The target was a phasin domain-containing protein from Nitrospira, possibly a single domain of the full protein. Its site was largely helical, with adjoining loops, and placed a hydrophobic patch beside several acidic side chains. The binder was a nanobody, examined as a ranked series of variants. All structures and outcomes described here were predicted computationally, and none was measured.

Target sequence: MAETGLSAATMIDQQVKELDAIATRTIQDFNTTLGTERMGQWKIRTVALLQQHAGQSAADELARKTPGMAFTNDLIEEFTDEVETYRSYLVTLAKRIRAAAPPAAG

Starting nanobody sequence: EVQLLESGGGLVQPGGSLRLSCAASGFTISGSLMSWVRQAPGKGPEWVSGIVGLPSYTYYADSVKGRFTISRDNSKNTLYLQMNSLRAEDTAVYYCARIRSGGNPESLEILYRGQGTLVTVSS

The two are predicted to dock like this:
Amino acid sequence: MAETGLSAATMIDQQVKELDAIATRTIQDFNTTLGTERMGQWKIRTVALLQQHAGQSAADELARKTPGMAFTNDLIEEFTDEVETYRSYLVTLAKRIRAAAPPAAG
Amino acid sequence: EVQLLESGGGLVQPGGSLRLSCAASGFTISGSLMSWVRQAPGKGPEWVSGIVGLPSYTYYADSVKGRFTISRDNSKNTLYLQMNSLRAEDTAVYYCARIRSGGNPESLEILYRGQGTLVTVSS
């Protein structure tokens, strides 16, 4: 499974951008039902993109992440905790991919 | 013990600026939905702005968009509201609050708030 690290990391950055846009919109309109639906669709798409560009292990790791078991009635805080869970994984993954990439060919 | 202590209110002319601060203790603001709520004389409370998450995501009422900026300094456990281009209708007591949300604006509940700080915008 050969994929350039830069190509995979760039795809991951784009998915983080899309997640942030979903979160921004959700917090602006306080519609966590729609925000969670959008995040779910984003997650399905992102797992597929990871499988294609970063490998099955990365895809499986994101897929296993689930919303936390919160005992609070605050749906906004629960939503943003889920966003942070996916976001921090992807940011860390992109960093690891870039750190492992060979130097750019001269 | 939870405490929220607002400061920075005062008398200002239309078009002026003020910066409100809110020092929080007894809980960590970085994990909380924090907000500024205002109450003008003879009116019910109005949701002005909110901030939540890491990285932060923000909300503004339509009446203040482009003029007010919410921010926080998590290392100081302090919430801020920068208010620019102030208008007479911004006159109110401003409260710093921790909010619970059921996922729509009508479900917002104040869990904690401070004593408030008075902002008066008058010629």
């Amino acid at each position: 499974m050969a994929e350039t690290g830069l190509s995979a990391a760039t795809m991951i950055d784009q998915q983080v951008k899309e997640l942030d846009a979903i979160a921004t919109r959700t917090i602006q309109d306080f519609n966590t039902t729609l925000g969670t639906e959008r995040m779910g669709q984003w997650k399905i798409r992102t797992v597929a993109l990871l499988q294609q560009h970063a490998g099955q292990s990365a895809a499986d790791e994101l897929a296993r992440k689930t919303p936390g078991m919160a005992f609070t009635n605050d749906l906004i805080e629960e939503f943003t905790d889920e966003v942070e869970t996916y976001r921090s994984y992807l940011v860390t993954l992109a960093k690891r991919i870039r750190a492992a990439a060979p130097p750019a060919a001269g | 013990e939870v405490q929220l202590l607002e400061s920075g209110g005062g008398l200002v002319q239309p078009g002026g600026s003020l910066r409100l601060s809110c020092a929080a203790s007894g809980f960590t603001i970085s994990g909380s939905l924090m907000s500024w709520v205002r109450q003008a004389p003879g009116k019910g409370p109005e949701w002005v702005s909110g901030i939540v998450g890491l990285p932060s995501y923000t909300y503004y009422a339509d009446s203040v968009k482009g003029r007010f900026t919410i921010s926080r300094d998590n290392s100081k456990n302090t919430l801020y509201l920068q208010m620019n281009s102030l208008r007479a209708e911004d006159t109110a007591v401003y409260y710093c609050a921790r909010i619970r949300s059921g996922g729509n604006p009508e479900s917002l509940e104040i869990l904690y708030r401070g004593q408030g700080t008075l902002v008066t915008v008058s010629s």

In the starting model, binder residues W47, Y59, P105 and L108 gathered around target F30. In CDR2, V52 lay against target I27, I76 and T80, and Y57 hydrogen-bonded to target D20. In CDR3, R98 formed a salt bridge with target E77. Each candidate was built on, and compared with, the best design so far, called the template.

R100->V, in CDR3, was predicted to destabilize the complex. The arginine had rested against target D74, whereas the valine variant could not be placed reliably. A short, branched side chain probably lacked the reach of arginine, as well as its charge complementarity with aspartate.

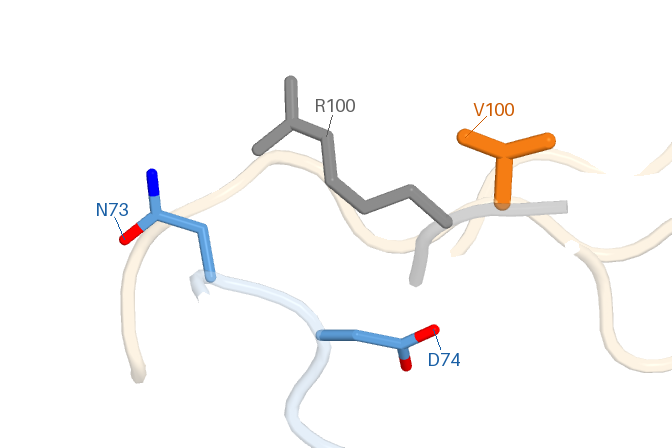
R100->V near target N73 and D74, with the old side chain in gray, the new one in orange and target residues in blue. Only one of the repeated predictions is pictured each time, with dashes for its possible hydrogen bonds; the description keeps to bonds found in a majority of the models.

With S32->K, in CDR1, the modelled interaction became stronger. Serine had only grazed target E77, while lysine packed against it, plausibly benefiting from greater length and a positive charge beside an acidic surface. This candidate became the template.

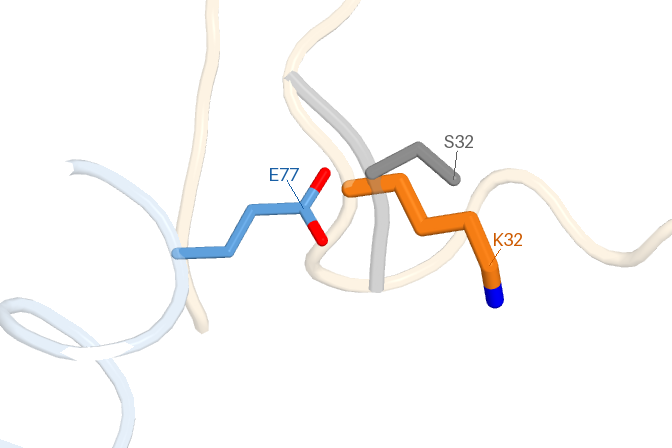
S32->K beside target E77.

L54->V/S101->R, spanning CDR2 and CDR3, was strongly disfavored by the calculation. L54 had made marginal contact with target E84, while S101 had packed on target I76 and hydrogen-bonded through its backbone to D74 and L75. No dependable binding geometry emerged. Arginine may have crowded this closely fitted segment, but the effects of the two mutations could not be separated.

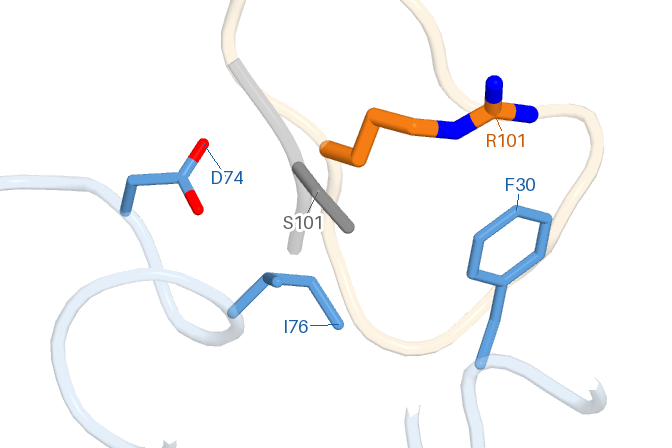
S101->R with target F30, D74 and I76.

The CDR2 candidate G53->I was expected to be a much weaker binder. Glycine had sat just within reach of target T80, and isoleucine left the nanobody's placement uncertain, suggesting little room for a side chain.

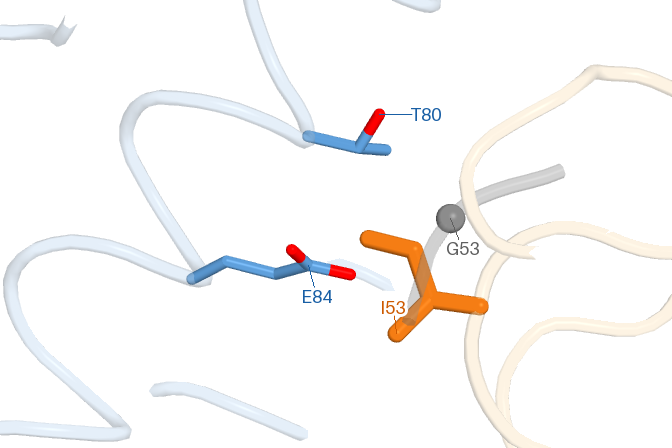
G53->I near target T80 and E84.

L33->V, in CDR1, was predicted to destabilize the complex severely. Leucine had packed against target E77 and bonded to it through the backbone, but the variant had no trustworthy docked structure. Although also hydrophobic, valine is shorter and branches nearer the main chain, which may have disturbed both interactions.

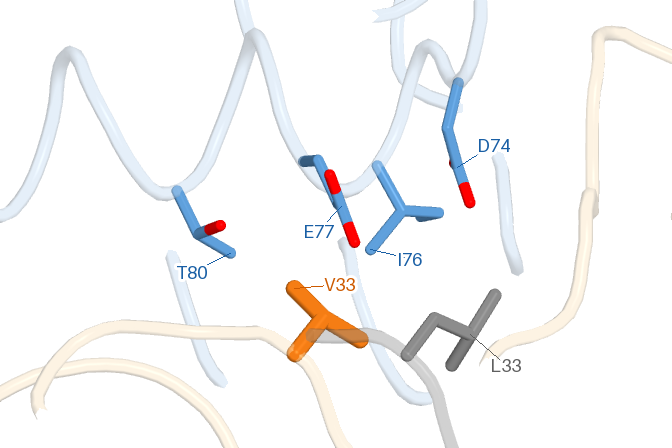
L33->V with target D74, I76, E77 and T80.

The modelled interaction became far weaker with G53->Y. Glycine's light contact with target T80 gave way to an unresolved arrangement, consistent with an aromatic ring being too bulky for this part of CDR2.

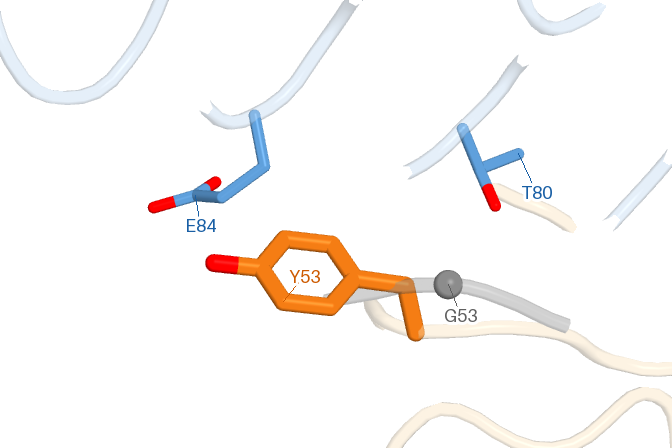
G53->Y near target T80 and E84.

G53->N was heavily disfavored by the calculation. Asparagine is smaller than tyrosine and can form hydrogen bonds, yet it yielded no credible fit where glycine had approached target T80. Hydrophobicity alone therefore seemed unlikely to explain the earlier losses here.

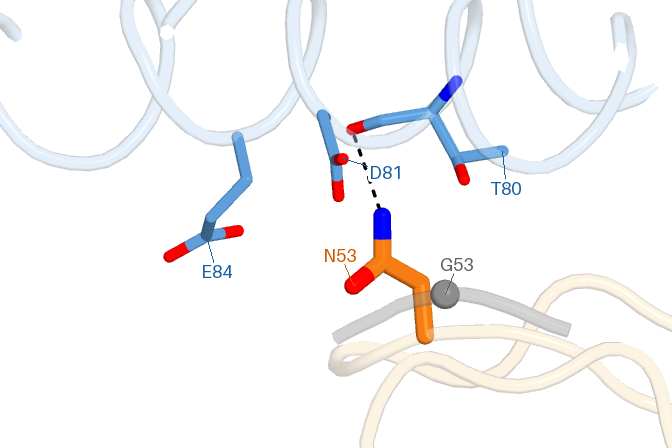
G53->N with target T80, D81 and E84.

G53->L was expected to give a far weaker binder. Once more, the complex could not be modelled with confidence after the glycine near target T80 was replaced. Taken together, the substitutions suggested that CDR2 needed either the absence of a side chain or a backbone conformation most accessible to glycine.

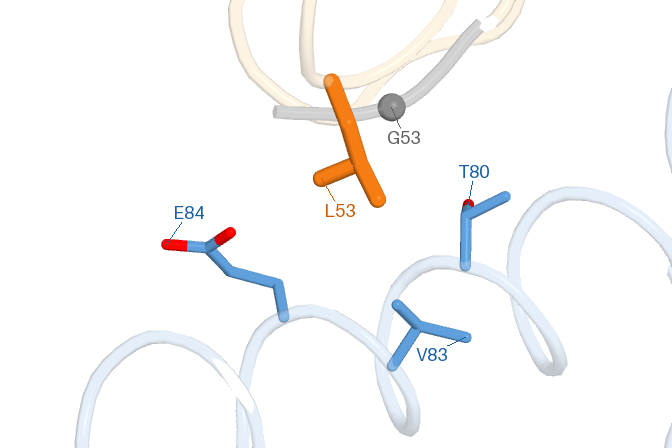
G53->L with target T80, V83 and E84.

S101->F, in CDR3, weakened the modelled interaction. Phenylalanine retained the contact with target I76 and the backbone bond to D74, and also reached F30, while binder Y59 gained contact with target I27. However, the main-chain hydrogen bond with target L75 disappeared. The added packing apparently did not compensate for a poorer backbone fit.

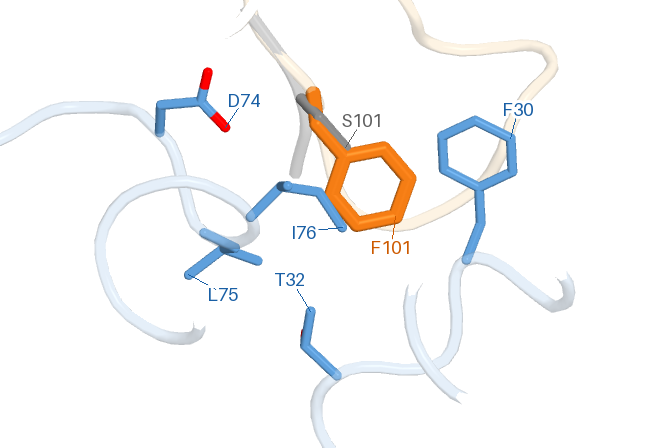
S101->F among target F30, T32, D74, L75 and I76.

The CDR3 pair N104->T/L108->I was favored by the calculation and was carried forward. N104 had shared a main-chain hydrogen bond with target F30, and L108 had packed on that residue, but both replacements merely brushed it. Binder K32 also lost its packing on target E77, as did binder Y59 on target Q28. These contacts did not explain the gain, and neither mutation could be credited individually.

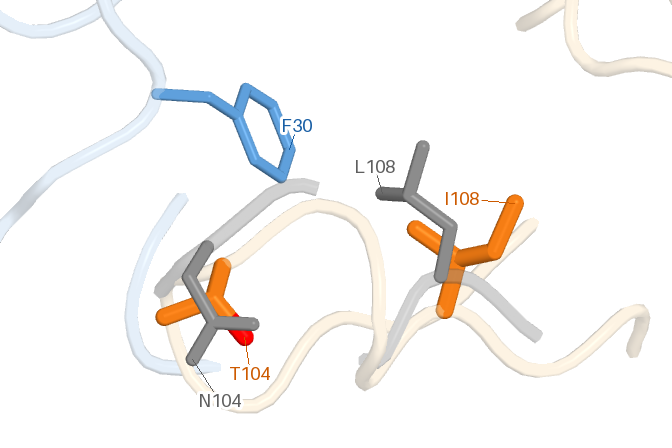
N104->T/L108->I around target F30.

G102->D, also in CDR3, left the modelled interaction essentially unchanged. Glycine had skimmed target N73 and L75, and aspartate made similarly faint contact with T32 and L75, while binder S101 lost its packing on target I76. The acidic side chain seemed tolerated without finding a useful partner, and the template kept glycine.

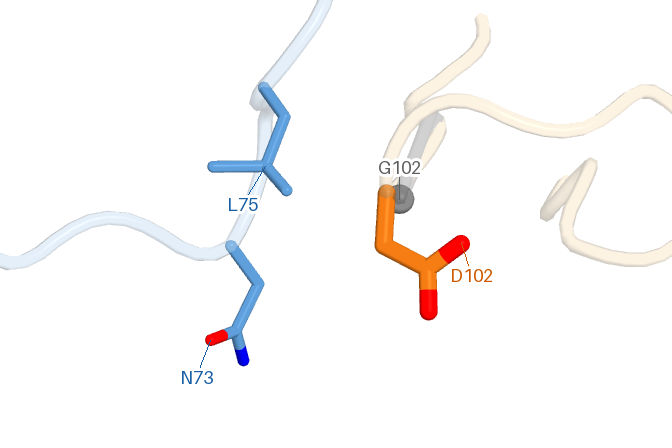
G102->D near target N73 and L75.

P55->R/I108->Q, in CDR2 and CDR3, was predicted to destabilize the complex. Like proline, arginine packed on target R87, but it brought two positive charges close together. Glutamine contacted target F30 more fully than isoleucine had. Elsewhere, binder V52 and Y59 gained contacts with target E77 and I27, respectively, while binder Y57 lost its hydrogen bond to target D20. Repulsion and the missing bond were plausible causes, although neither mutation was tested alone.

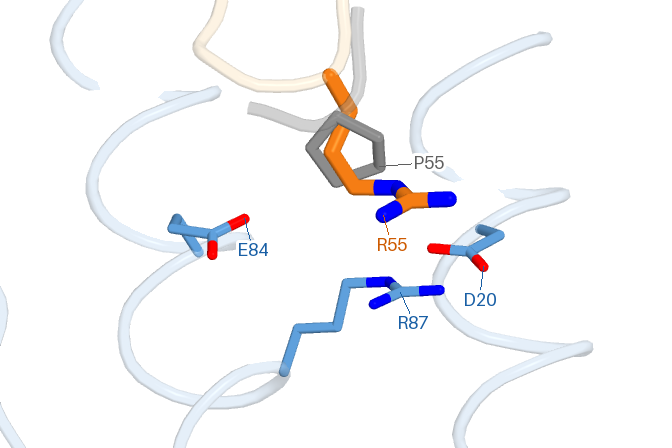
P55->R with target D20, E84 and R87.

The CDR3 candidate P105->I was expected to be a stronger binder, and it became the template. Both residues packed on target F30, but with isoleucine present, binder I108 did so too, and binder S101 gained a main-chain hydrogen bond with target I76. Removing the constraint of the proline ring may have let the loop settle while preserving a hydrophobic contact.

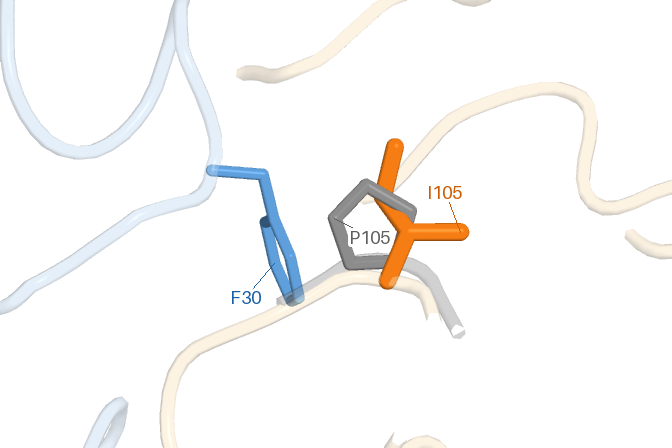
P105->I beside target F30.

R100->N made the modelled interaction much weaker. In this template, arginine lay against target N73 and D74, whereas asparagine scarcely reached D74. Binder S101 gained hydrogen bonds to target D74 but lost its main-chain pairing with L75 and I76, suggesting that R100 helped hold its neighbor in register.

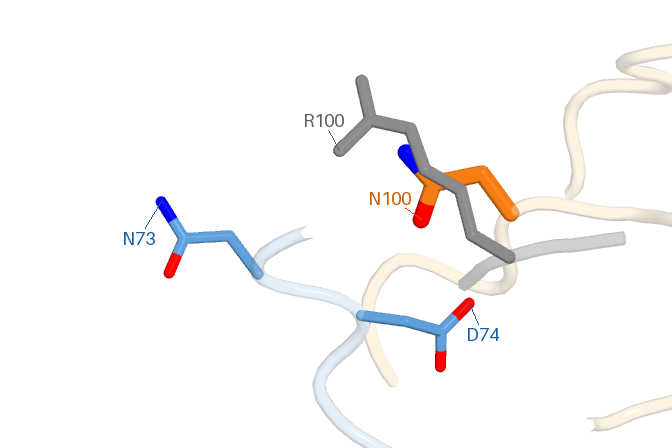
R100->N near target N73 and D74.

The calculation disfavored G103->A in CDR3. Glycine had formed a main-chain hydrogen bond with target T32, which alanine exchanged for glancing contacts with F30, T32, T33 and L75. Binder S101 lost its main-chain pairing with target I76, though it gained other hydrogen bonds to D74 and I76. Packing of binder L33 on target F30 and of binder R100 on target D74 also disappeared. Even a methyl group appeared sufficient to shift the loop.

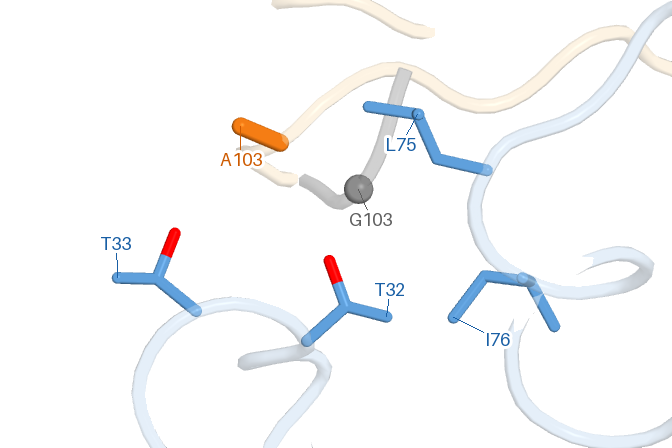
G103->A among target T32, T33, L75 and I76.

R100->L was expected to yield a weaker binder. Leucine preserved packing on target D74 but not N73, and binder S101 lost both its packing and its main-chain bond with target I76. Since valine and asparagine were also disfavored, arginine's combination of length and charge probably suited this position.

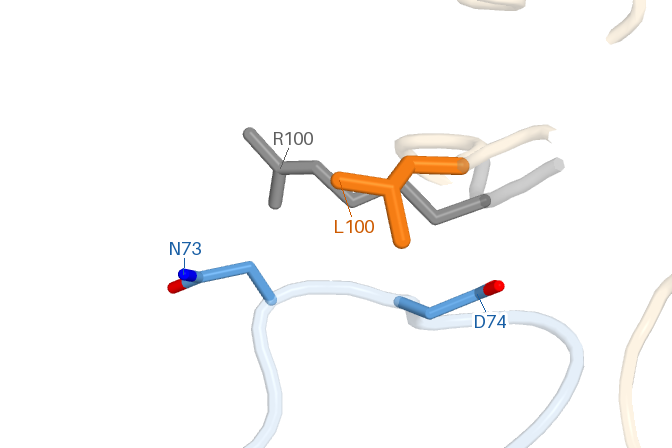
R100->L near target N73 and D74.

The best design overall carried S32->K/N104->T/P105->I/L108->I. It was expected to be a much stronger binder than the starting nanobody, and its interface was modelled with confidence.

Final nanobody sequence: EVQLLESGGGLVQPGGSLRLSCAASGFTISGKLMSWVRQAPGKGPEWVSGIVGLPSYTYYADSVKGRFTISRDNSKNTLYLQMNSLRAEDTAVYYCARIRSGGTIESIEILYRGQGTLVTVSS

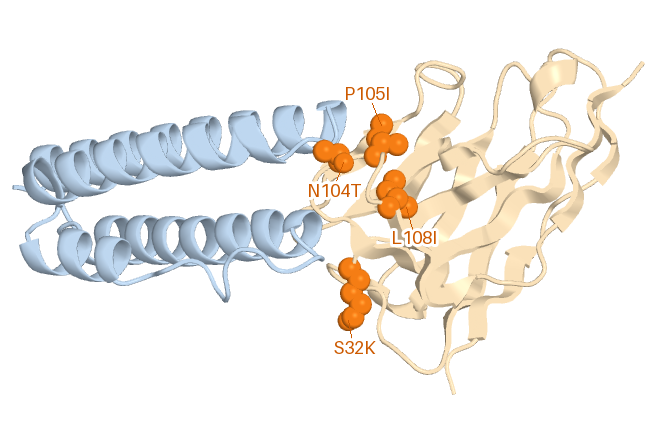
The final complex, with the target in pale blue, the binder in pale orange and side chains that differ from the start as orange spheres.

Overall, the predictions favored a binder that surrounded target F30 with hydrophobic and aromatic side chains, supplied by L33, W47, Y59, I105 and I108. Along the helices, binder V52 covered target I27, I76, E77 and T80, binder L54 and P55 met target E84 and R87, and binder Y57 and R98 made polar links to target D20 and E77. Lysine was preferred to serine at binder position 32, although its packing on target E77 did not persist, and T104 was favored together with I108. In CDR3, the calculation preferred a long, basic R100 followed by the small S101, G102 and G103, whose backbones paired with target L75, I76, N73 and T32; aspartate was tolerated at position 102. On the binder, the predictions argued against replacing G53 or G103, shortening L33 or R100, adding bulk at position 101 and, less certainly, placing a positive charge opposite target R87.